# Editing a nanobody against DegU

The target was the transcriptional regulatory protein DegU from Amycolatopsis.

Target sequence: MNNSIGSSETAARASVAVAVHSSDVMSKLGMTRLLAAERRFKLLTEASEFAAADVILLIEESVRGETLALPERIRAASPLKTPPRCVIVADDCPESLLLPAIGCGLAALLPRGEIDTGALIRTIAGVSRGAVDLPPPLQACLLAELDRVVNEVLKPRGIMLSGVSAREREVLRLLAEGCDTDEIAAELVYSRSLIKNIIREVMDRYGLRNRSHAVAYAIRRGII

Starting nanobody, numbered sequentially along the chain: DVQLVESGGGLVQPGGSLRLSCAASGFTSSIAELGWFRQAPGKEREFIGSILTQNGITFYAVSEKGRFTISRDNSKNTLYLQMNSLRPEDTAVYYCAAKVFTEFISENKYWGQGTLVTVSS

Modelled complex:
């Protein structure tokens, strides 16, 4: 029985687990075959395995909103301290989906046509180590979208680059004024459960240990 | 708009089985994920599992080890939750939820009104 024994699997722990998915079965099979020779990768081809991925590889003709649901769910289910990053091989990713894709872990976007297997392998390995591999025109587009979002979306809502929403900021402000969960819920006309979830999400996002730490963080960063 | 209507709840004895249904209606090509949640009295809403509409891939909460099965019919109108080996701890209001794509896909969920499941002798 080998379920938990790691001694014979020490080399496998050094390997990169790659979840491979495509809505096109032939693309999935072809990609799996191309990558099979790479001994650094452990290919995960069954959905039941995807939560264990170090890198998510998606192959699609075009990125659509539905495409992003899979990496989002894989990242939510991941036990890893740093959720897996995503490599998308696609011919098209609409500009409106770039920020959502980043939110779902996008680290590399490669065209489908004439893909170089060696370059793909290097990209996957690099992404497993934290690299980003986007074409220069997409890098420029991403920077422009980020600039627009900061100035037209985040700043008007009082969201710092730290990613605290106006709703989260208002909860933190009331915490800083000494309000408890029931008082905050009453003031903002939200459920007690929603207030607790908001506080937990903020604390989890920034590694904050308790509500006092969350308030101190918010003050130091100018969030409130 | 997406409408979600749960059915199939009721009283069942411990060790029994129950199949919940969720009828999804409304127009849109944008439903990305359908899921089941439950809320026991005095507790927070708990994720049970979900199915992605594009590819049929299912995910289950770690705590739901093999007793519950999520499925969806071919018409894509109905989500199911098959619950087996039911225990009194499974007593809760069971909710169907849908996630649709928007700019921030995690924030736009639609919820059904829930169906009560009671497991007792």
């Amino acid at each position: 029985m080998n379920n938990s024994i790691g001694s014979s699997e020490t080399a496998a722990r050094a390997s990169v687990a790659v979840a491979v998915h495509s809505s096109d079965v032939m693309s999935k099979l072809g990609m799996t075959r191309l990558l099979a020779a790479e001994r650094r990768f452990k290919l995960l081809t069954e959905a039941s395995e995807f939560a264990a991925a170090d890198v998510i590889l998606l192959i699609e003709e075009s990125v659509r909103g539905e495409t992003l649901a899979l990496p989002e769910r894989i990242r939510a289910a991941s036990p890893l301290k740093t959720p897996p990053r995503c490599v998308i091989v696609a011919d098209d990713c609409p500009e409106s989906l770039l920020l959502p894709a980043i939110g779902c872990g996008l680290a590399a976007l490669l065209p489908r046509g004439e893909i170089d297997t060696g370059a793909l392998i290097r990209t996957i390995a690099g992404v497993s180590r934290g690299a980003v591999d986007l074409p220069p025109p997409l890098q420029a587009c991403l920077l422009a979208e980020l600039d627009r979002v900061v100035n037209e979306v985040l700043k008007p809502r009082g969201i710092m680059l730290s990613g605290v929403s106006a709703r989260e900021r208002e909860v933190l402000r009331l915490l800083a004024e000494g309000c408890d969960t029931d008082e905050i819920a009453a003031e903002l006309v939200y459920s007690r459960s929603l207030i607790k979830n908001i506080i937990r999400e903020v604390m989890d996002r920034y590694g904050l240990r308790n509500r006092s730490h969350a308030v101190a963080y918010a003050i130091r960063r100018g969030i409130i | 708009d997406v409408q979600l209507v749960e059915s199939g709840g009721g009283l069942v004895q411990p060790g029994g089985s129950l199949r919940l249904s969720c009828a999804a209606s409304g127009f849109t090509s944008s439903i990305a994920e359908l899921g089941w949640f439950r809320q026991a009295p005095g507790k927070e809403r708990e994720f049970i599992g979900s199915i992605l509409t594009q590819n049929g891939i299912t995910f289950y909460a770690v705590s739901e080890k093999g007793r519950f099965t999520i499925s969806r019919d071919n018409s894509k109108n109905t989500l199911y939750l098959q619950m087996n080996s039911l225990r009194p701890e499974d007593t809760a209001v069971y909710y169907c939820a849908a996630k649709v794509f928007t700019e921030f896909i995690s924030e736009n969920k639609y919820w059904g009104q829930g169906t009560l499941v009671t497991v007792s002798s």

All structures and binding outcomes here were computed predictions, not experimental measurements.

## E33V and N55S

In the starting design, which served as the first template, binder E33 in CDR1 formed a salt bridge with target R73, and N55 in CDR2 packed against and hydrogen-bonded to target H21. When E33V and N55S were introduced, predicted binding was greatly weakened. The variant could not be placed reliably on the target. Losing the charge pair was a plausible cause, although N55S may have contributed.

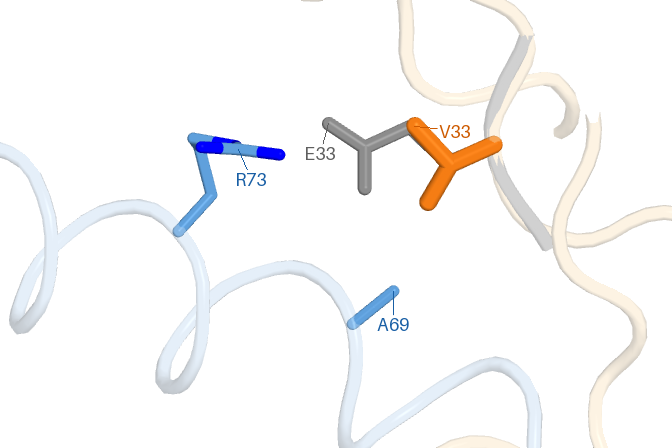
E33V overlaid on the template's pose, with the old side chain in gray, the new one in orange and target A69 and R73 in blue. The close-ups each come from a single predicted structure, whose polar contacts are dashed; the description keeps to bonds found in a majority of the models.

## F101S

Binder F101 in CDR3 rested against target G65. F101S gave what was predicted to be a poorer binder than the template. No dependable binding mode emerged. Glycine leaves its backbone open to a large neighbor, and serine was probably too small and polar to cover that surface.

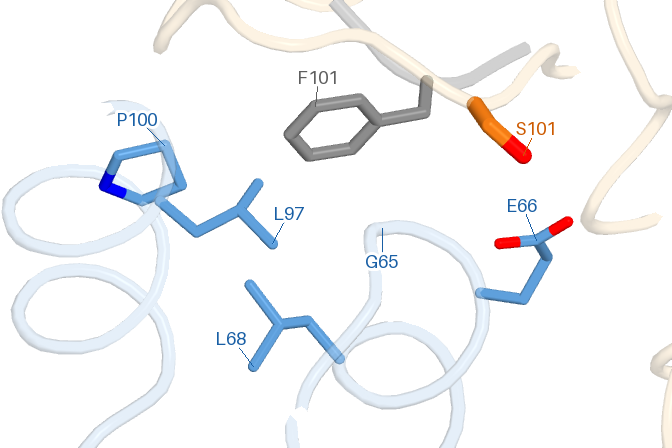
F101S with target G65, E66, L68, L97 and P100.

## N55V and F101G

These edits replaced the amide that bonded to target H21 and removed the ring lying on target G65. In the model, the pair appeared to leave the nanobody much worse at binding. Its position became uncertain, perhaps because valine cannot form a side-chain hydrogen bond and glycine has no side chain to pack.

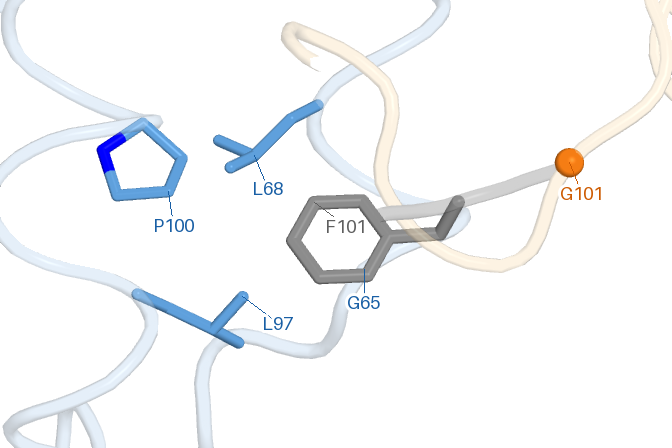
F101G with target G65, L68, L97 and P100.

## E33T and S106V

Binder E33 paired with target R73, whereas S106 in CDR3 had no consistent partner. With E33T and S106V, predicted affinity fell sharply. No clear complex formed in the model. Threonine is short and neutral, so suspicion again fell on the lost salt bridge, though the two edits could not be separated.

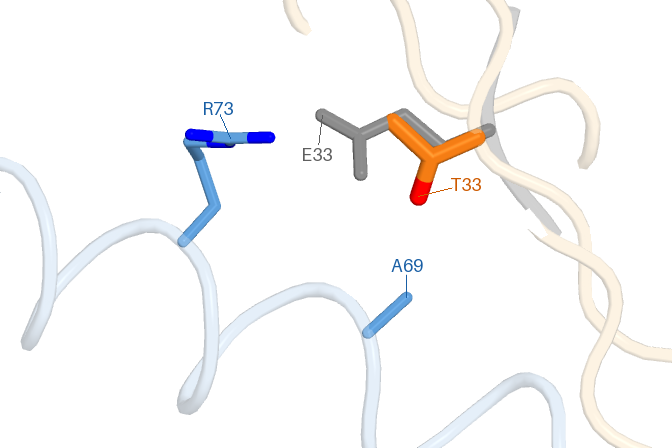
E33T overlaid on the template's pose, with target A69 and R73.

## F101M

This edit exchanged the binder's ring on target G65 for a flexible, nonpolar chain. When F101M was introduced, predicted binding was essentially unchanged, and the template was kept. Methionine packed against target G65 and L68. Set beside F101S, this suggested that the position needed hydrophobic bulk, which did not have to be aromatic.

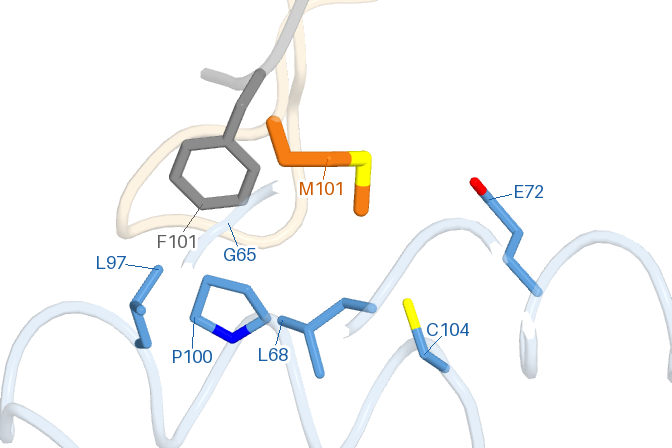
F101M with target G65, L68, E72, L97, P100 and C104.

## I57H and S106R

Binder I57 in CDR2 lay against target A47 and L70, while S106 made no lasting contact. I57H with S106R yielded a far poorer predicted binder. Its contacts could not be assigned with confidence. Polar histidine may have suited the nonpolar patch badly, or arginine may have brought an unwelcome charge.

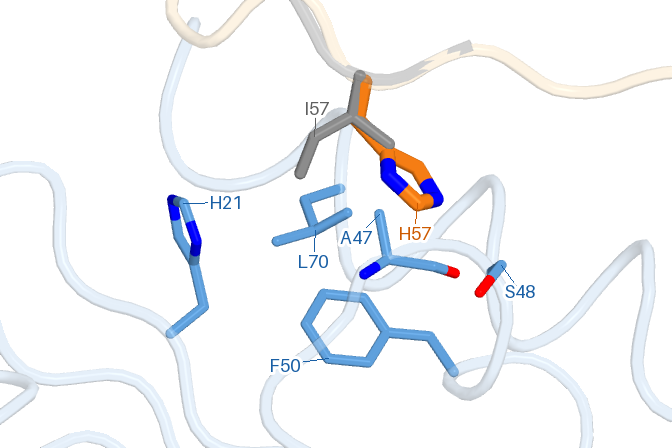
I57H overlaid on the template's pose, with target H21, A47, F50 and L70.

## F59L

Binder F59 in CDR2 packed against target L70, R73 and I74. In the model, F59L appeared to make binding worse. The variant had no well-defined placement. Since leucine is also hydrophobic, the size or flat face of the ring probably mattered for spanning these residues.

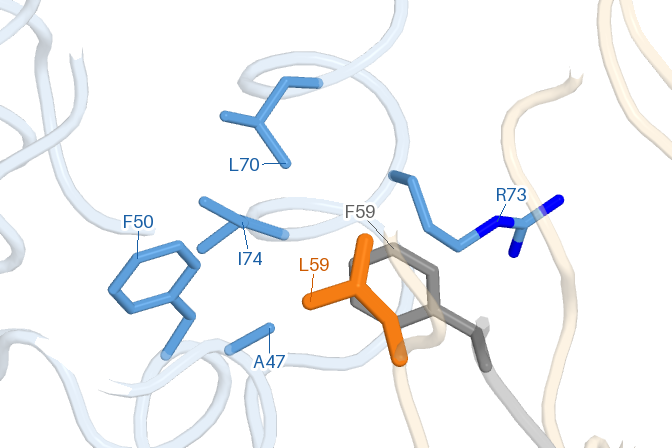
F59L with target A47, F50, L70, R73 and I74.

## S50R and L52Y

In the binder's CDR2, S50 grazed target R73, and L52 sat on target A69 and L70. Computed affinity dropped steeply with S50R and L52Y. No trustworthy arrangement was found. The new arginine could have repelled target R73, and tyrosine could have crowded a space that fitted leucine.

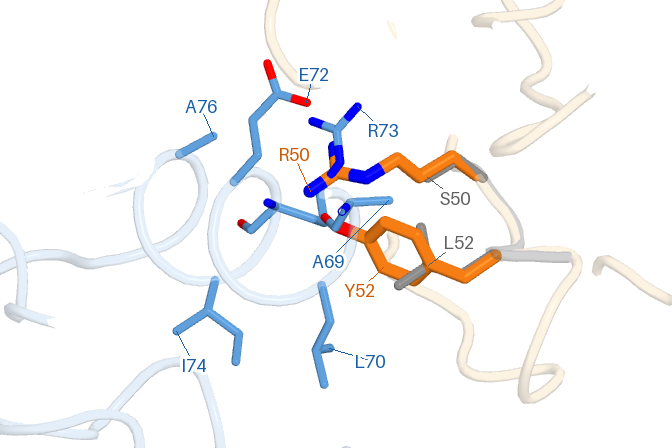
S50R and L52Y overlaid on the template's pose, with target A69, L70, E72 and R73.

## A32L

Binder A32 in CDR1 made only marginal contact with target A69. When A32L was introduced, predicted binding improved, and this variant became the template. Leucine packed against target E66, and elsewhere binder S50 gained a hydrogen bond to target R73. The longer side chain probably reached surface that alanine could not, since even glutamate offers nonpolar methylene groups for packing.

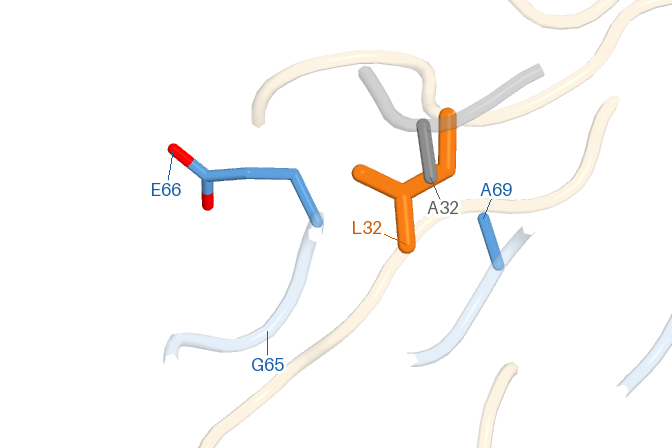
A32L with target G65, E66 and A69.

## E33Q and Q54H

In the new template, binder E33 still paired with target R73, and Q54 in CDR2 leaned on target E66. E33Q with Q54H was predicted to make a much poorer binder. The model could not settle on a complex. Glutamine keeps glutamate's shape without its charge, which hinted that the charge mattered, although histidine at 54 could also have been responsible.

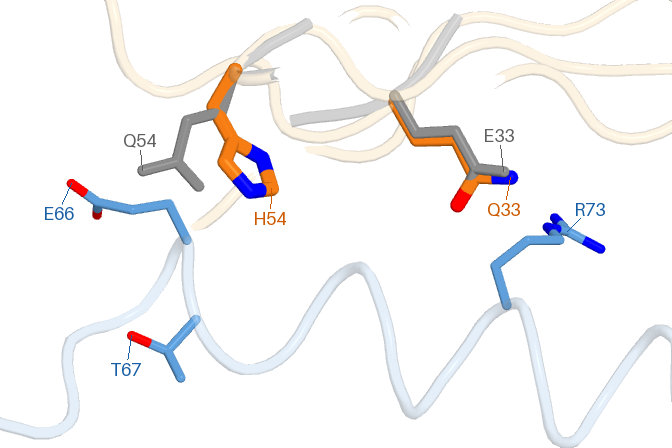
E33Q and Q54H overlaid on the template's pose, with target E66, T67 and R73.

## L52R

Binder L52 covered target A69 and L70. In the model, L52R alone appeared to leave the nanobody far worse at binding. No reliable contacts could be read. Burying a long, charged side chain against nonpolar residues probably cost both hydration and fit.

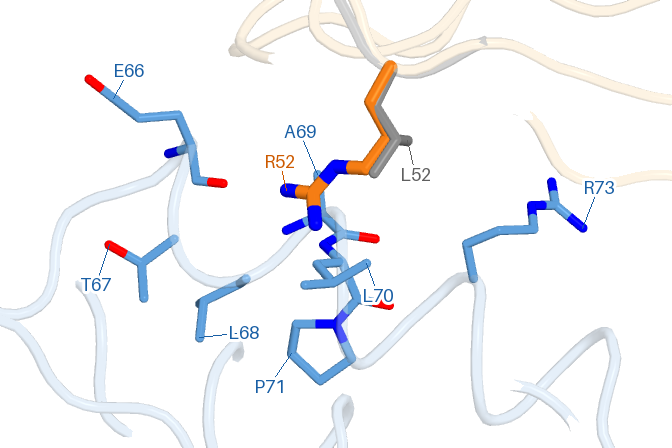
L52R overlaid on the template's pose, with target E66, A69, L70 and R73.

## N55L and F101R

In this template, binder N55 only brushed target H21, while F101 packed against target G65 and L97. With N55L and F101R, predicted affinity declined by a wide margin. The binding geometry was left unresolved. Arginine has bulk but is charged, so the result fitted a nonpolar preference at 101, without excluding harm from N55L.

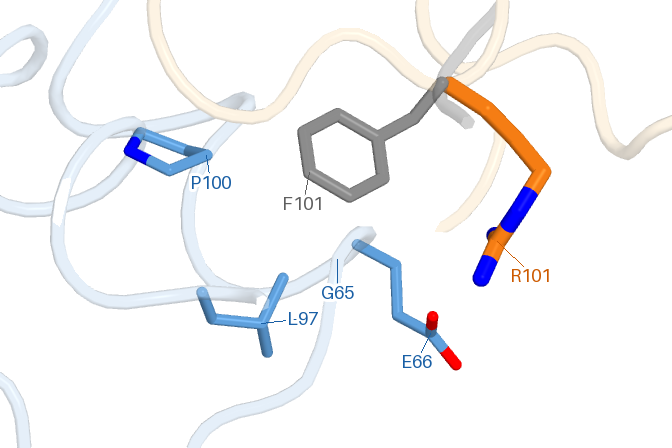
F101R overlaid on the template's pose, with target G65, E66, L97 and P100.

## I57L and S106Y

Binder I57 touched target A47 and L70, and S106 still lacked a regular partner. When I57L and S106Y were introduced, predicted binding improved, and both edits joined A32L in the template.

L57 kept the same partners. Y106 hydrogen-bonded to the backbone of target G65 and packed against target L68, A69 and C104. Tyrosine, with a ring for packing and a hydroxyl for bonding, offered a plausible explanation, but neither edit was tested alone. The gain came even though binder E33 now lay near the like-charged target E72.

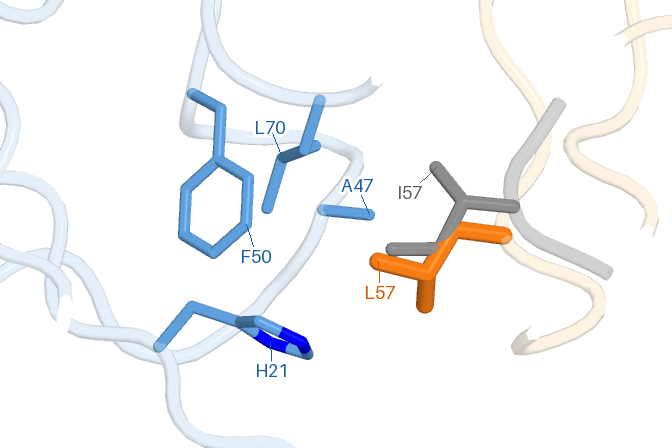
I57L with target H21, A47, F50 and L70.

## N108F

Binder N108 in CDR3 had no persistent contact with the target. N108F gave a better predicted binder and was carried into the template. Phenylalanine only skimmed target R73, too little to explain the result. Binder Y106 gained packing against target E72, so the effect may have been indirect, through the shape of the loop.

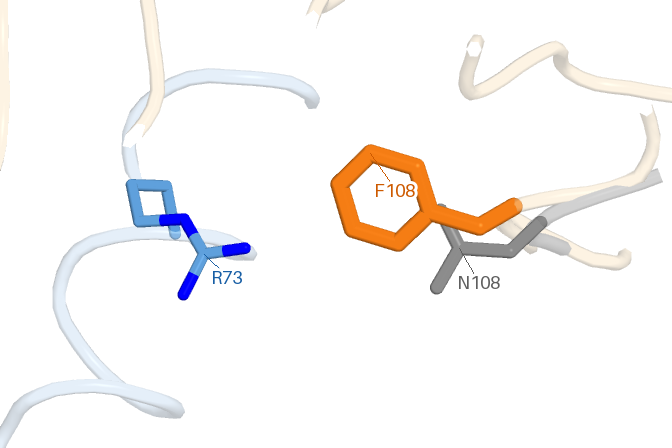
N108F with target R73.

## S50E and F59W

By this stage binder S50 touched target R73 only lightly, while F59 nestled against target A47, F50, L70, R73 and I74. In the model, S50E with F59W appeared to make binding far worse, and the template was retained. No convincing placement resulted. Tryptophan may have overfilled the site, and another glutamate may have been repelled by target E72 or binder E33.

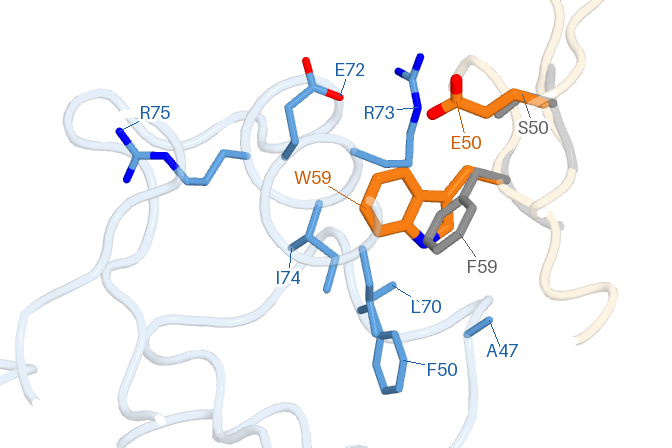
S50E and F59W overlaid on the template's pose, with target A47, F50, L70, E72, R73 and I74.

## The design with A32L, I57L, S106Y and N108F

The best design carried these four edits and was predicted to bind far better than the starting nanobody, although its modelled interface was only moderately certain.

Final sequence: DVQLVESGGGLVQPGGSLRLSCAASGFTSSILELGWFRQAPGKEREFIGSILTQNGLTFYAVSEKGRFTISRDNSKNTLYLQMNSLRPEDTAVYYCAAKVFTEFIYEFKYWGQGTLVTVSS

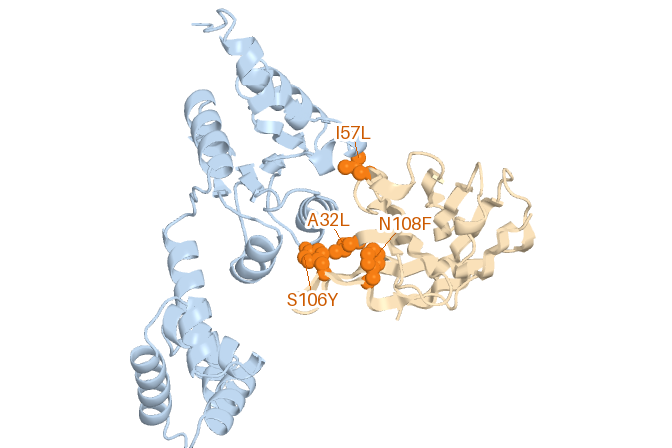
The final complex, with the target in pale blue, the binder in pale orange and the side chains changed from the start as orange spheres.

## What the predictions favored

The predictions favored a largely nonpolar binder surface laid across the helical target residues from G65 to I74. Binder L52, L57 and F59 gathered around target L70, with phenylalanine preferred to leucine at 59, and L32 reached target E66. In CDR3, position 101 suited a large nonpolar residue, either phenylalanine or methionine. In the final design F101 met target L97 and, with F104, target P100. Tyrosine at 106, introduced alongside L57, supplied packing and a backbone hydrogen bond, and phenylalanine was preferred to asparagine at 108.

Salt bridges from binder E33 to target R73 and from binder K99 to target E72 completed the modelled interface. K99 was never edited. Every variant that replaced E33 or N55 fared far worse, although each carried a second edit.

The predictions argued against arginine at binder position 52 and serine at 101. Less directly, from paired edits, they also discouraged glycine or arginine at 101, either charge at 50, histidine at 54 or 57, tyrosine at 52 and tryptophan at 59.